Point mutations in a nanobody directed at a bacterial DUF3024 domain-containing protein

Target sequence: MIDNKDIISMAEVQIRSFVESKRPQDIEVRKKLDFGYSWDGQTALLFEIRPQWNNPAHILHIEFAKIKYIKSSKQWKLYWRRASGKWEAYEPIPSSDNLQELITEISHDGYGCFFG

Starting nanobody (VHH) sequence: QVQLQESGGGSVQAGGSLKLSCAASGRISSRYEMGWFRQAPGQDREFVATIASYGSTDYADSVKGRFTISRDNAKNTGYLQMNSLKPEDTAVYYCAAIKSGAAEDLEGGGYWGQGTQVTVSS

Modelled complex:
């Protein structure tokens, strides 16, 4: 049986690989819009990186997806960021015991909640 | 580029109702929430309500239970039903289509209408 430690130890690699796949290859495009993530051992935050519209010297990290591991249930929870700034459970598939399933859903983005 | 146009604003006595409409010049991508923000003189633009492409709604606490947001995708139109209006609801109301996560830079992440005045007299 795979335990929490094993699941967590593999998770960042999956998240990093996914985010790298979304980064523009063209350096000039990256100056206008790029992507990154943070990972604290339980929660990944995915964010876009772009200059602020009216103040381009100010670079924004705009978080749009949250993926959190729940050890007690061995489930990953998926949240998206509302226009209000609130985090809300992603109602189409709010959780999965398979992180790759959630990454695939984010990548497909059938409802436009993540990449737009 | 999609353009948004509000209508339905006006003057009403406290306790009254108004229904705002927001017509889009074309189809709004599912990537955008449709919503409403408002701005009173001398104040920052304030979130009012949004509706996600799959129907989930979000409201500012100050309007919960009084305002109802809805969307007719076939008509490319959003609506804001405003009931039990109070003088503090007086503002210019802006329709918006806001991309997920854009709250920190709404101008860079959204499309905006020109605004419609709502005035609530005591």
């Amino acid at each position: 049986m795979i335990d929490n430690k094993d699941i967590i130890s593999m998770a960042e690699v999956q998240i990093r690989s996914f985010v790298e796949s979304k980064r523009p290859q063209d350096i000039e495009v990256r100056k206008k819009l790029d992507f990154g993530y943070s990972w604290d051992g339980q929660t990944a935050l995915l964010f876009e990186i772009r200059p602020q519209w009216n103040n381009p010297a100010h670079i924004l990290h705009i978080e749009f997806a949250k993926i959190k591991y729940i050890k007690s249930s061995k489930q990953w929870k998926l949240y998206w960021r509302r226009a209000s700034g609130k985090w809300e459970a992603y109602e189409p598939i709010p959780s999965s015991d398979n992180l790759q399933e959630l990454i695939t859903e984010i990548s497909h983005d059938g409802y436009g909640c993540f990449f737009g | 580029q999609v353009q948004l146009q509000e209508s339905g604003g006006g003057s009403v006595q406290a306790g009254g109702s108004l229904k705002l409409s927001c017509a889009a010049s074309g189809r709004i991508s599912s990537r955008y929430e449709m919503g409403w923000f408002r701005q009173a003189p001398g104040q920052d633009r304030e979130f009012v309500a949004t509706i996600a492409s799959y129907g989930s709604t979000d409201y500012a606490d100050s309007v919960k239970g009084r305002f109802t947001i809805s969307r007719d995708n076939a008509k490319n139109t959003g609506y804001l039903q405003m009931n039990s209006l109070k003088p503090e609801d007086t503002a210019v109301y802006y329709c918006a289509a806001i991309k997920s996560g854009a709250a920190e830079d709404l101008e860079g992440g959204g499309y905006w209408g020109q605004g419609t005045q709502v005035t609530v007299s005591s």

The site comprised target strands bearing W80 and the charged residues R50, R81, R82, K86 and E88, together with loops carrying W53, A83, S84, P92 and Y111. All three CDRs and part of the framework met this surface. Residues are numbered sequentially along each chain, without an antibody numbering scheme. All structures and outcomes were computed rather than measured, and real binding may differ.

In the presence of G108→L, the first round's mutation, predicted binding was diminished. This CDR3 glycine had only grazed target R50 and W53, and the variant could not be placed reliably. The loop may have needed glycine's small size or backbone freedom. The starting design remained the running best.

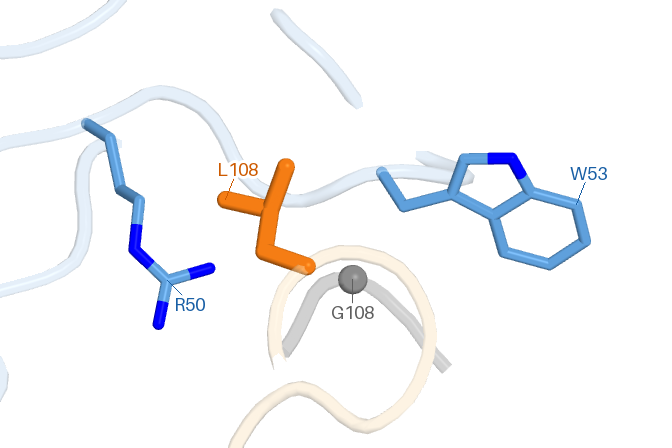
G108→L beside target R50 and W53, with the old side chain gray, the new one orange and target residues blue. Throughout, dashed lines are the polar contacts of just the one model drawn; the discussion ignores those that don't recur across predictions.

The paired substitutions D58→E and S100→T of round 2 reduced predicted affinity. In CDR2, D58 had hydrogen-bonded to target S84 and formed a salt bridge with K86, while S100 in CDR3 had rested against target W80 and C113. Both mutations were conservative but added bulk. The variant's pose was uncertain, and their effects could not be separated.

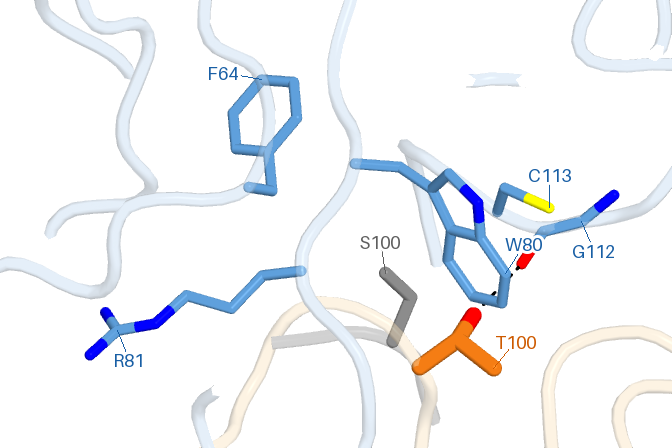
S100→T near target W80, R81 and C113.

Following T57→Q in round 3, the modelled complex was about equally stable. Both threonine and glutamine at this CDR2 position only brushed target R82, suggesting that the side chain contributed little. Elsewhere, binder R31 reached target F115, and binder K99 approached the like-charged target R50. The mutation was not retained.

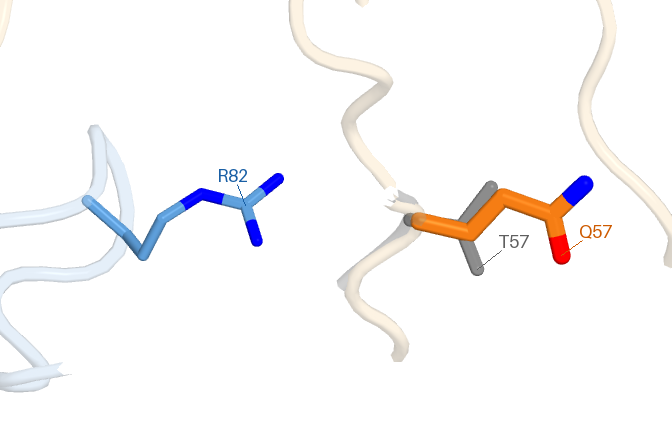
T57→Q beside target R82.

Benchmarked against the running best, the Y54→E and E104→G variant of round 4 ranked far lower for predicted binding. Y54 in CDR2 had hydrogen-bonded to target W80 and lain against W80, E91, P92, Y111 and C113. E104 in CDR3 had paired with target R81. No dependable pose emerged. Losing the ring, placing an acid near target E91 or removing the salt bridge could each have contributed.

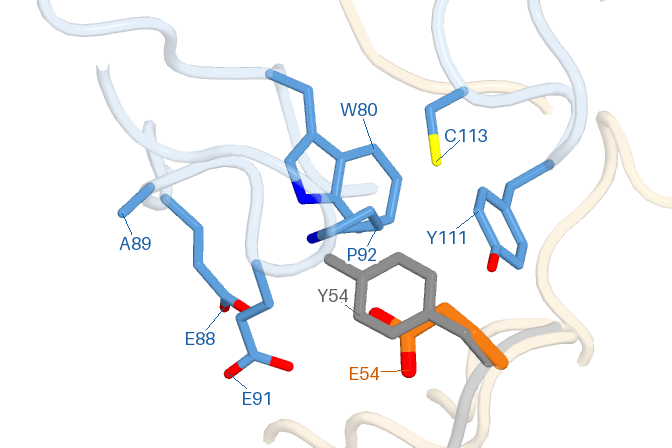
Y54→E laid onto the earlier design's pose, among target W80, E91, P92 and Y111.

Introducing E33→R in round 5 greatly lowered predicted affinity. This CDR1 glutamate had contacted target W80, formed a salt bridge with R82 and hydrogen-bonded to the A83 backbone. The variant had no well-defined placement, but the charge reversal probably turned attraction to target R82 into repulsion.

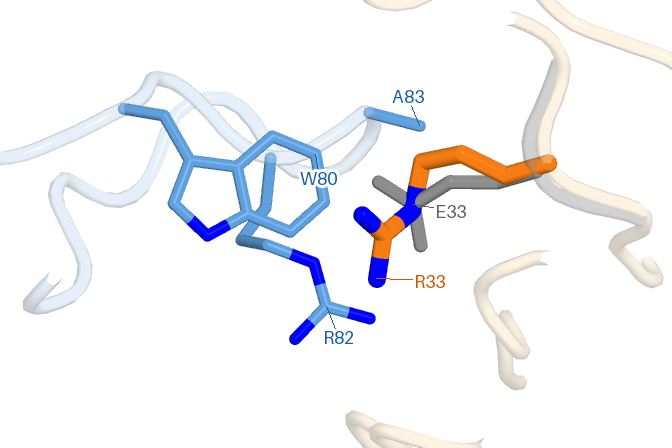
E33→R laid onto the earlier design's pose, near target W80, R82 and A83.

With S100→L and D105→S in round 6, predicted binding suffered. D105 in CDR3 had made a salt bridge with target R50, touched L60 and hydrogen-bonded to the W53 backbone. Serine lacked that charge, and leucine may have been too large for the space S100 occupied beside target W80 and C113. The pose was unresolved, and neither mutation could be singled out.

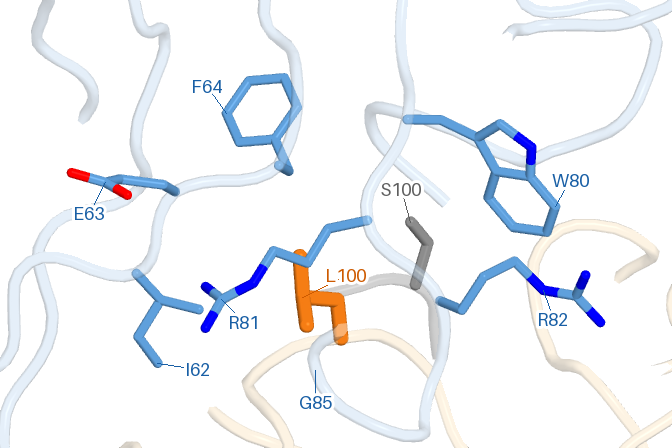
S100→L laid onto the earlier design's pose, near target F64, W80 and R81.

In the presence of S30→K in round 7, predicted binding was enhanced. The CDR1 serine had made only glancing contact with target G110, Y111 and G112. Lysine hydrogen-bonded to the G110 backbone and lay against Y111, suggesting that its greater reach let it engage this loop. The variant became the running best.

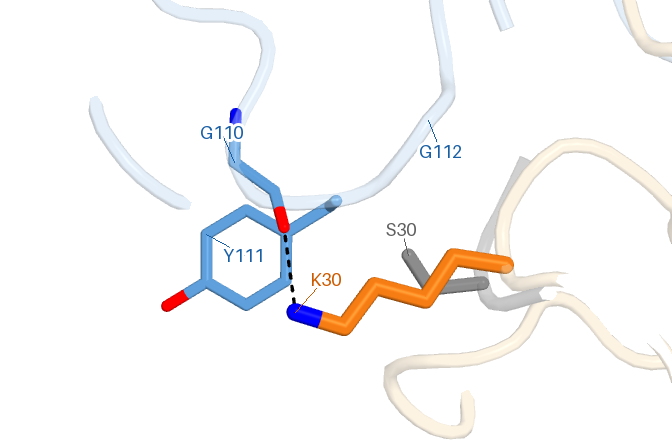
S30→K beside target G110, Y111 and G112.

The K99→L substitution of round 8 reduced predicted affinity. In the running best, this CDR3 lysine had skimmed target E48, whereas leucine skimmed A83. Binder E33 gained contact with target A83, but binder E107 lost its hydrogen bond to target N54. Removing a positive charge near E48, or shifting CDR3, may have accounted for the decline.

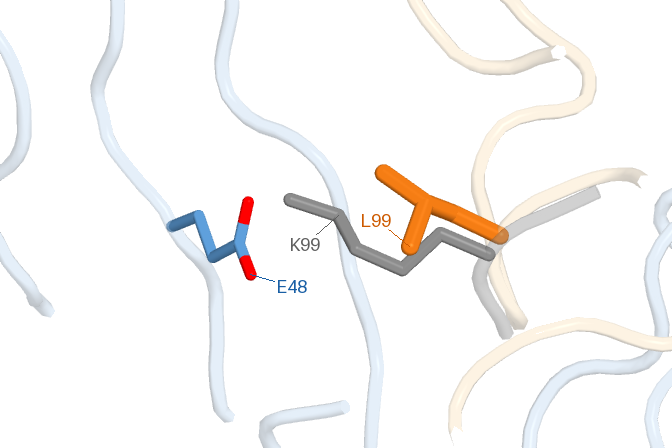
K99→L near target E48.

Following Y54→L and D58→G in round 9, the modelled complex was far less stable. Leucine kept hydrophobic character but lacked the flat ring that had met target W80, P92 and Y111. Glycine removed the side chain that had engaged target S84 and K86. No trustworthy pose was obtained, and either loss could have dominated.

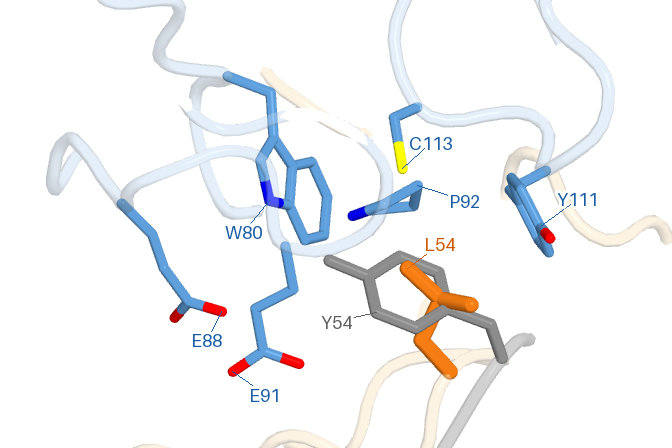
Y54→L among target W80, E91, P92, Y111 and C113.

Benchmarked against the running best, the A52→D variant of round 10 ranked lower for predicted binding. The CDR2 alanine had sat against target W80, whereas aspartate made only marginal contact with W80 and R82. Binder Y54 lost its packing and hydrogen bond with W80, and binder S53 lost its hydrogen bond to the target Y111 backbone. Despite added contacts from binder E33 and D105, a charged group beside the indole apparently unsettled CDR2.

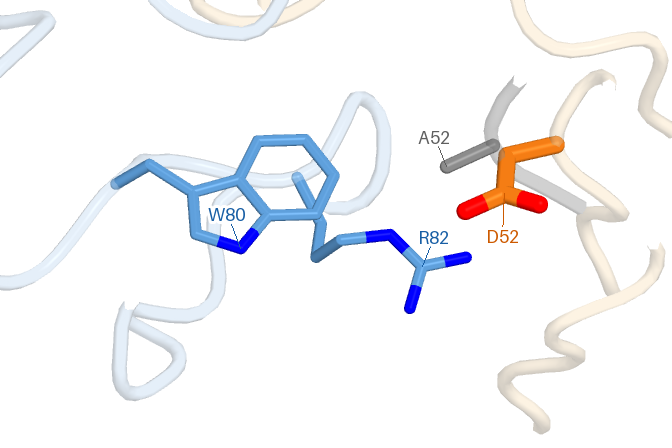
A52→D beside target W80 and R82.

Introducing G108→K in round 11 sharply lowered predicted affinity. Like leucine earlier, lysine replaced a glycine at the fringe of target R50 and W53 and left the pose undetermined. Both results were consistent with a need for glycine in this part of CDR3, and positive charge near target R50 may have added a further penalty.

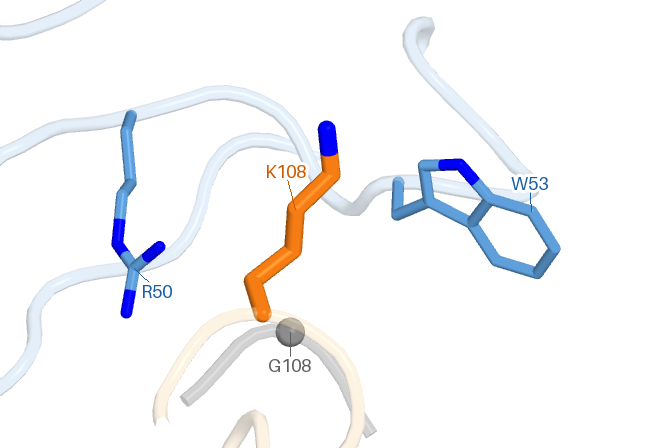
G108→K beside target R50 and W53.

With Y54→F and S100→G in round 12, predicted binding improved. Phenylalanine kept the packing against target W80, E91, P92, Y111 and C113 without the hydrogen bond to W80, so the hydroxyl appeared dispensable. Glycine gave up serine's contacts with target W80 and C113 and only grazed R81, while binder Y59 lost a backbone hydrogen bond to target K86. The contacts did not explain the gain, and neither mutation was tested alone. Both joined K30 in the running best.

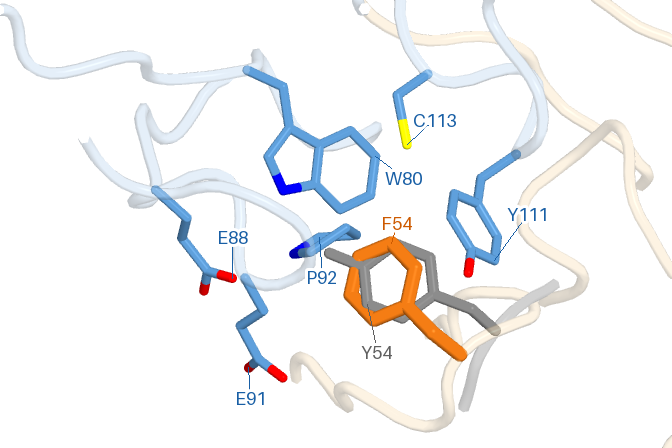
Y54→F among target W80, E91, P92, Y111 and C113.

In the presence of F54→R and D58→Q in round 13, predicted binding was greatly diminished. Arginine formed a salt bridge with target E91 and still touched Y111, but left W80, P92 and C113. Glutamine kept the hydrogen bond to target S84 and met R82, but lost the salt bridge to K86. Binder E33 also moved off target W80. The new ion pair and added contacts from binder K30 and E33 apparently could not offset these combined losses.

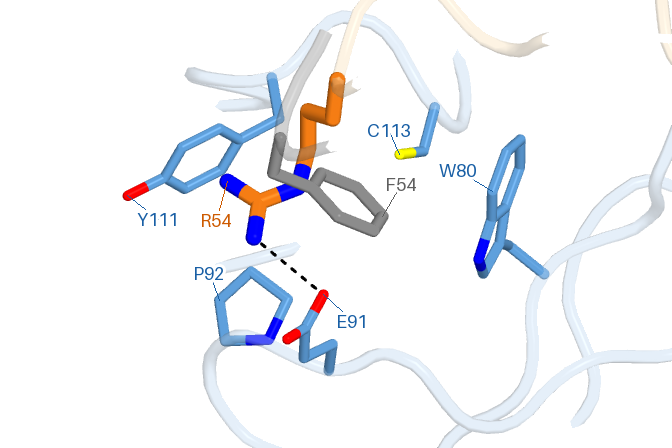
F54→R among target W80, E91, P92, Y111 and C113.

The F54→W substitution of round 14 reduced predicted affinity. Tryptophan preserved the packing with target W80, P92, Y111 and C113, and exchanged E91 for Y90. So small a change in contacts did not clearly explain the result, although the double ring may have fitted the space less well than a single one.

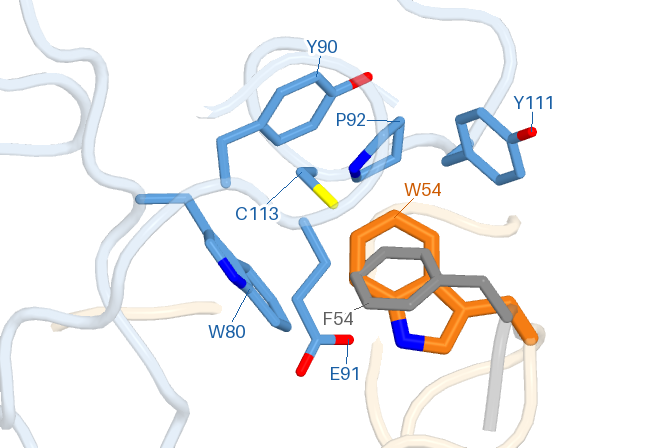
F54→W among target W80, Y90, P92, Y111 and C113.

Following A102→R in round 15, the modelled complex was about equally stable. The CDR3 alanine had had no consistent target contact. Arginine reached target I62 and F64, formed a salt bridge with E48 and hydrogen-bonded to the F114 backbone. Binder R31 also paired with target D109, while binder I98 left target A83. The cost of ordering and desolvating a long charged side chain may have cancelled the gains. The mutation was not carried forward.

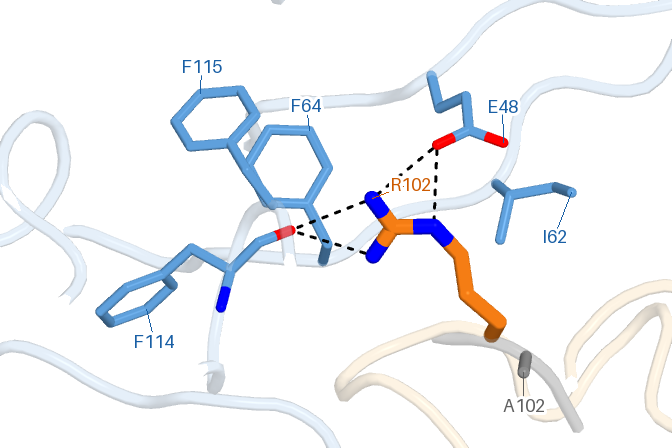
A102→R near target E48, I62, F64 and F114.

Benchmarked against the running best, the Y32→R variant of round 16 ranked higher for predicted binding. The CDR1 tyrosine had scarcely reached target Y111, whereas arginine settled against G116 and neighbouring binder R31 gained packing on target Y111. The flexible side chain may have let CDR1 sit closer, enough to outweigh binder K99 nearing the like-charged target R50. This variant became the running best.

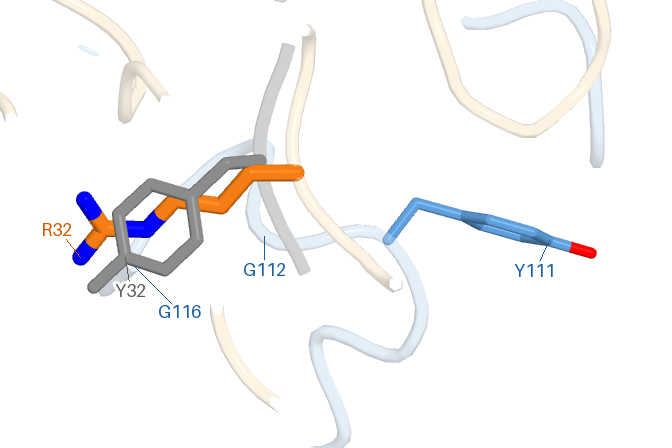
Y32→R near target Y111, G112 and G116.

Introducing G101→L in round 17 lowered predicted affinity. The CDR3 glycine had lightly touched target I62, E63 and R81. Leucine packed against I62, but binder K99 moved away from target G116 and R50. The added bulk probably displaced the loop at a cost greater than the hydrophobic contact repaid.

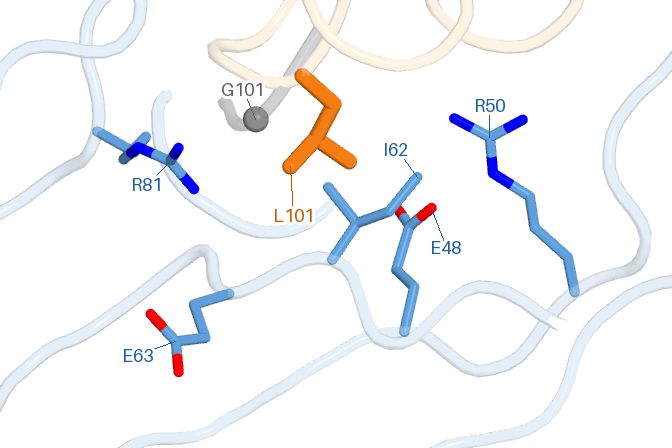
G101→L near target I62, E63 and R81.

The best design overall was that of round 16, carrying S30→K, Y32→R, Y54→F and S100→G. It ranked far above the starting design for predicted binding, and its interface was modelled with confidence.

Final sequence: QVQLQESGGGSVQAGGSLKLSCAASGRISKRREMGWFRQAPGQDREFVATIASFGSTDYADSVKGRFTISRDNAKNTGYLQMNSLKPEDTAVYYCAAIKGGAAEDLEGGGYWGQGTQVTVSS

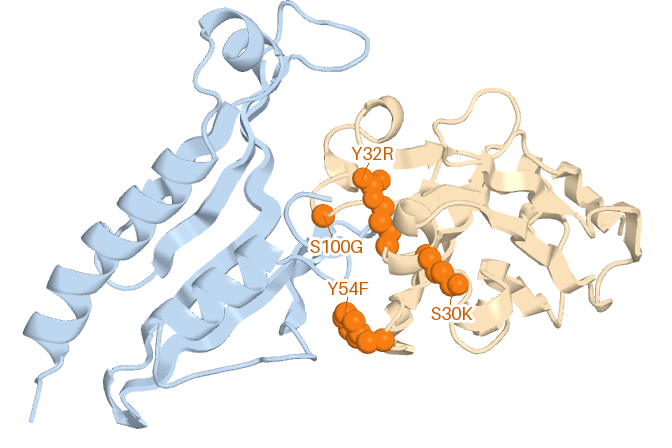
The whole final complex, with the target pale blue, the binder pale orange and side chains that differ from the start as orange spheres.

Overall, the predictions favored a single aromatic ring at binder position 54, against target W80, P92, Y111 and C113, with a small nonpolar residue at 52 beside it. Acidic binder residues matched the target's basic ones: E33 with R82, D58 with K86, E104 with R81 and D105 with R50. Of these, only E33 was tested alone. Long basic side chains were favored at binder positions 30 and 32, near the target's G110–G116 stretch, although K30 was not among the final model's main contacts. Lysine was preferred to leucine at binder position 99 and ultimately paired with target E48.

The predictions disfavored reversing the charge at binder position 33, placing an acid at 52, enlarging the ring at 54 and replacing the glycines at 101 or 108. Paired mutations also suggested keeping 54 aromatic and 100 small. Extra contacts alone, as at positions 101 and 102, did not ensure better predicted binding.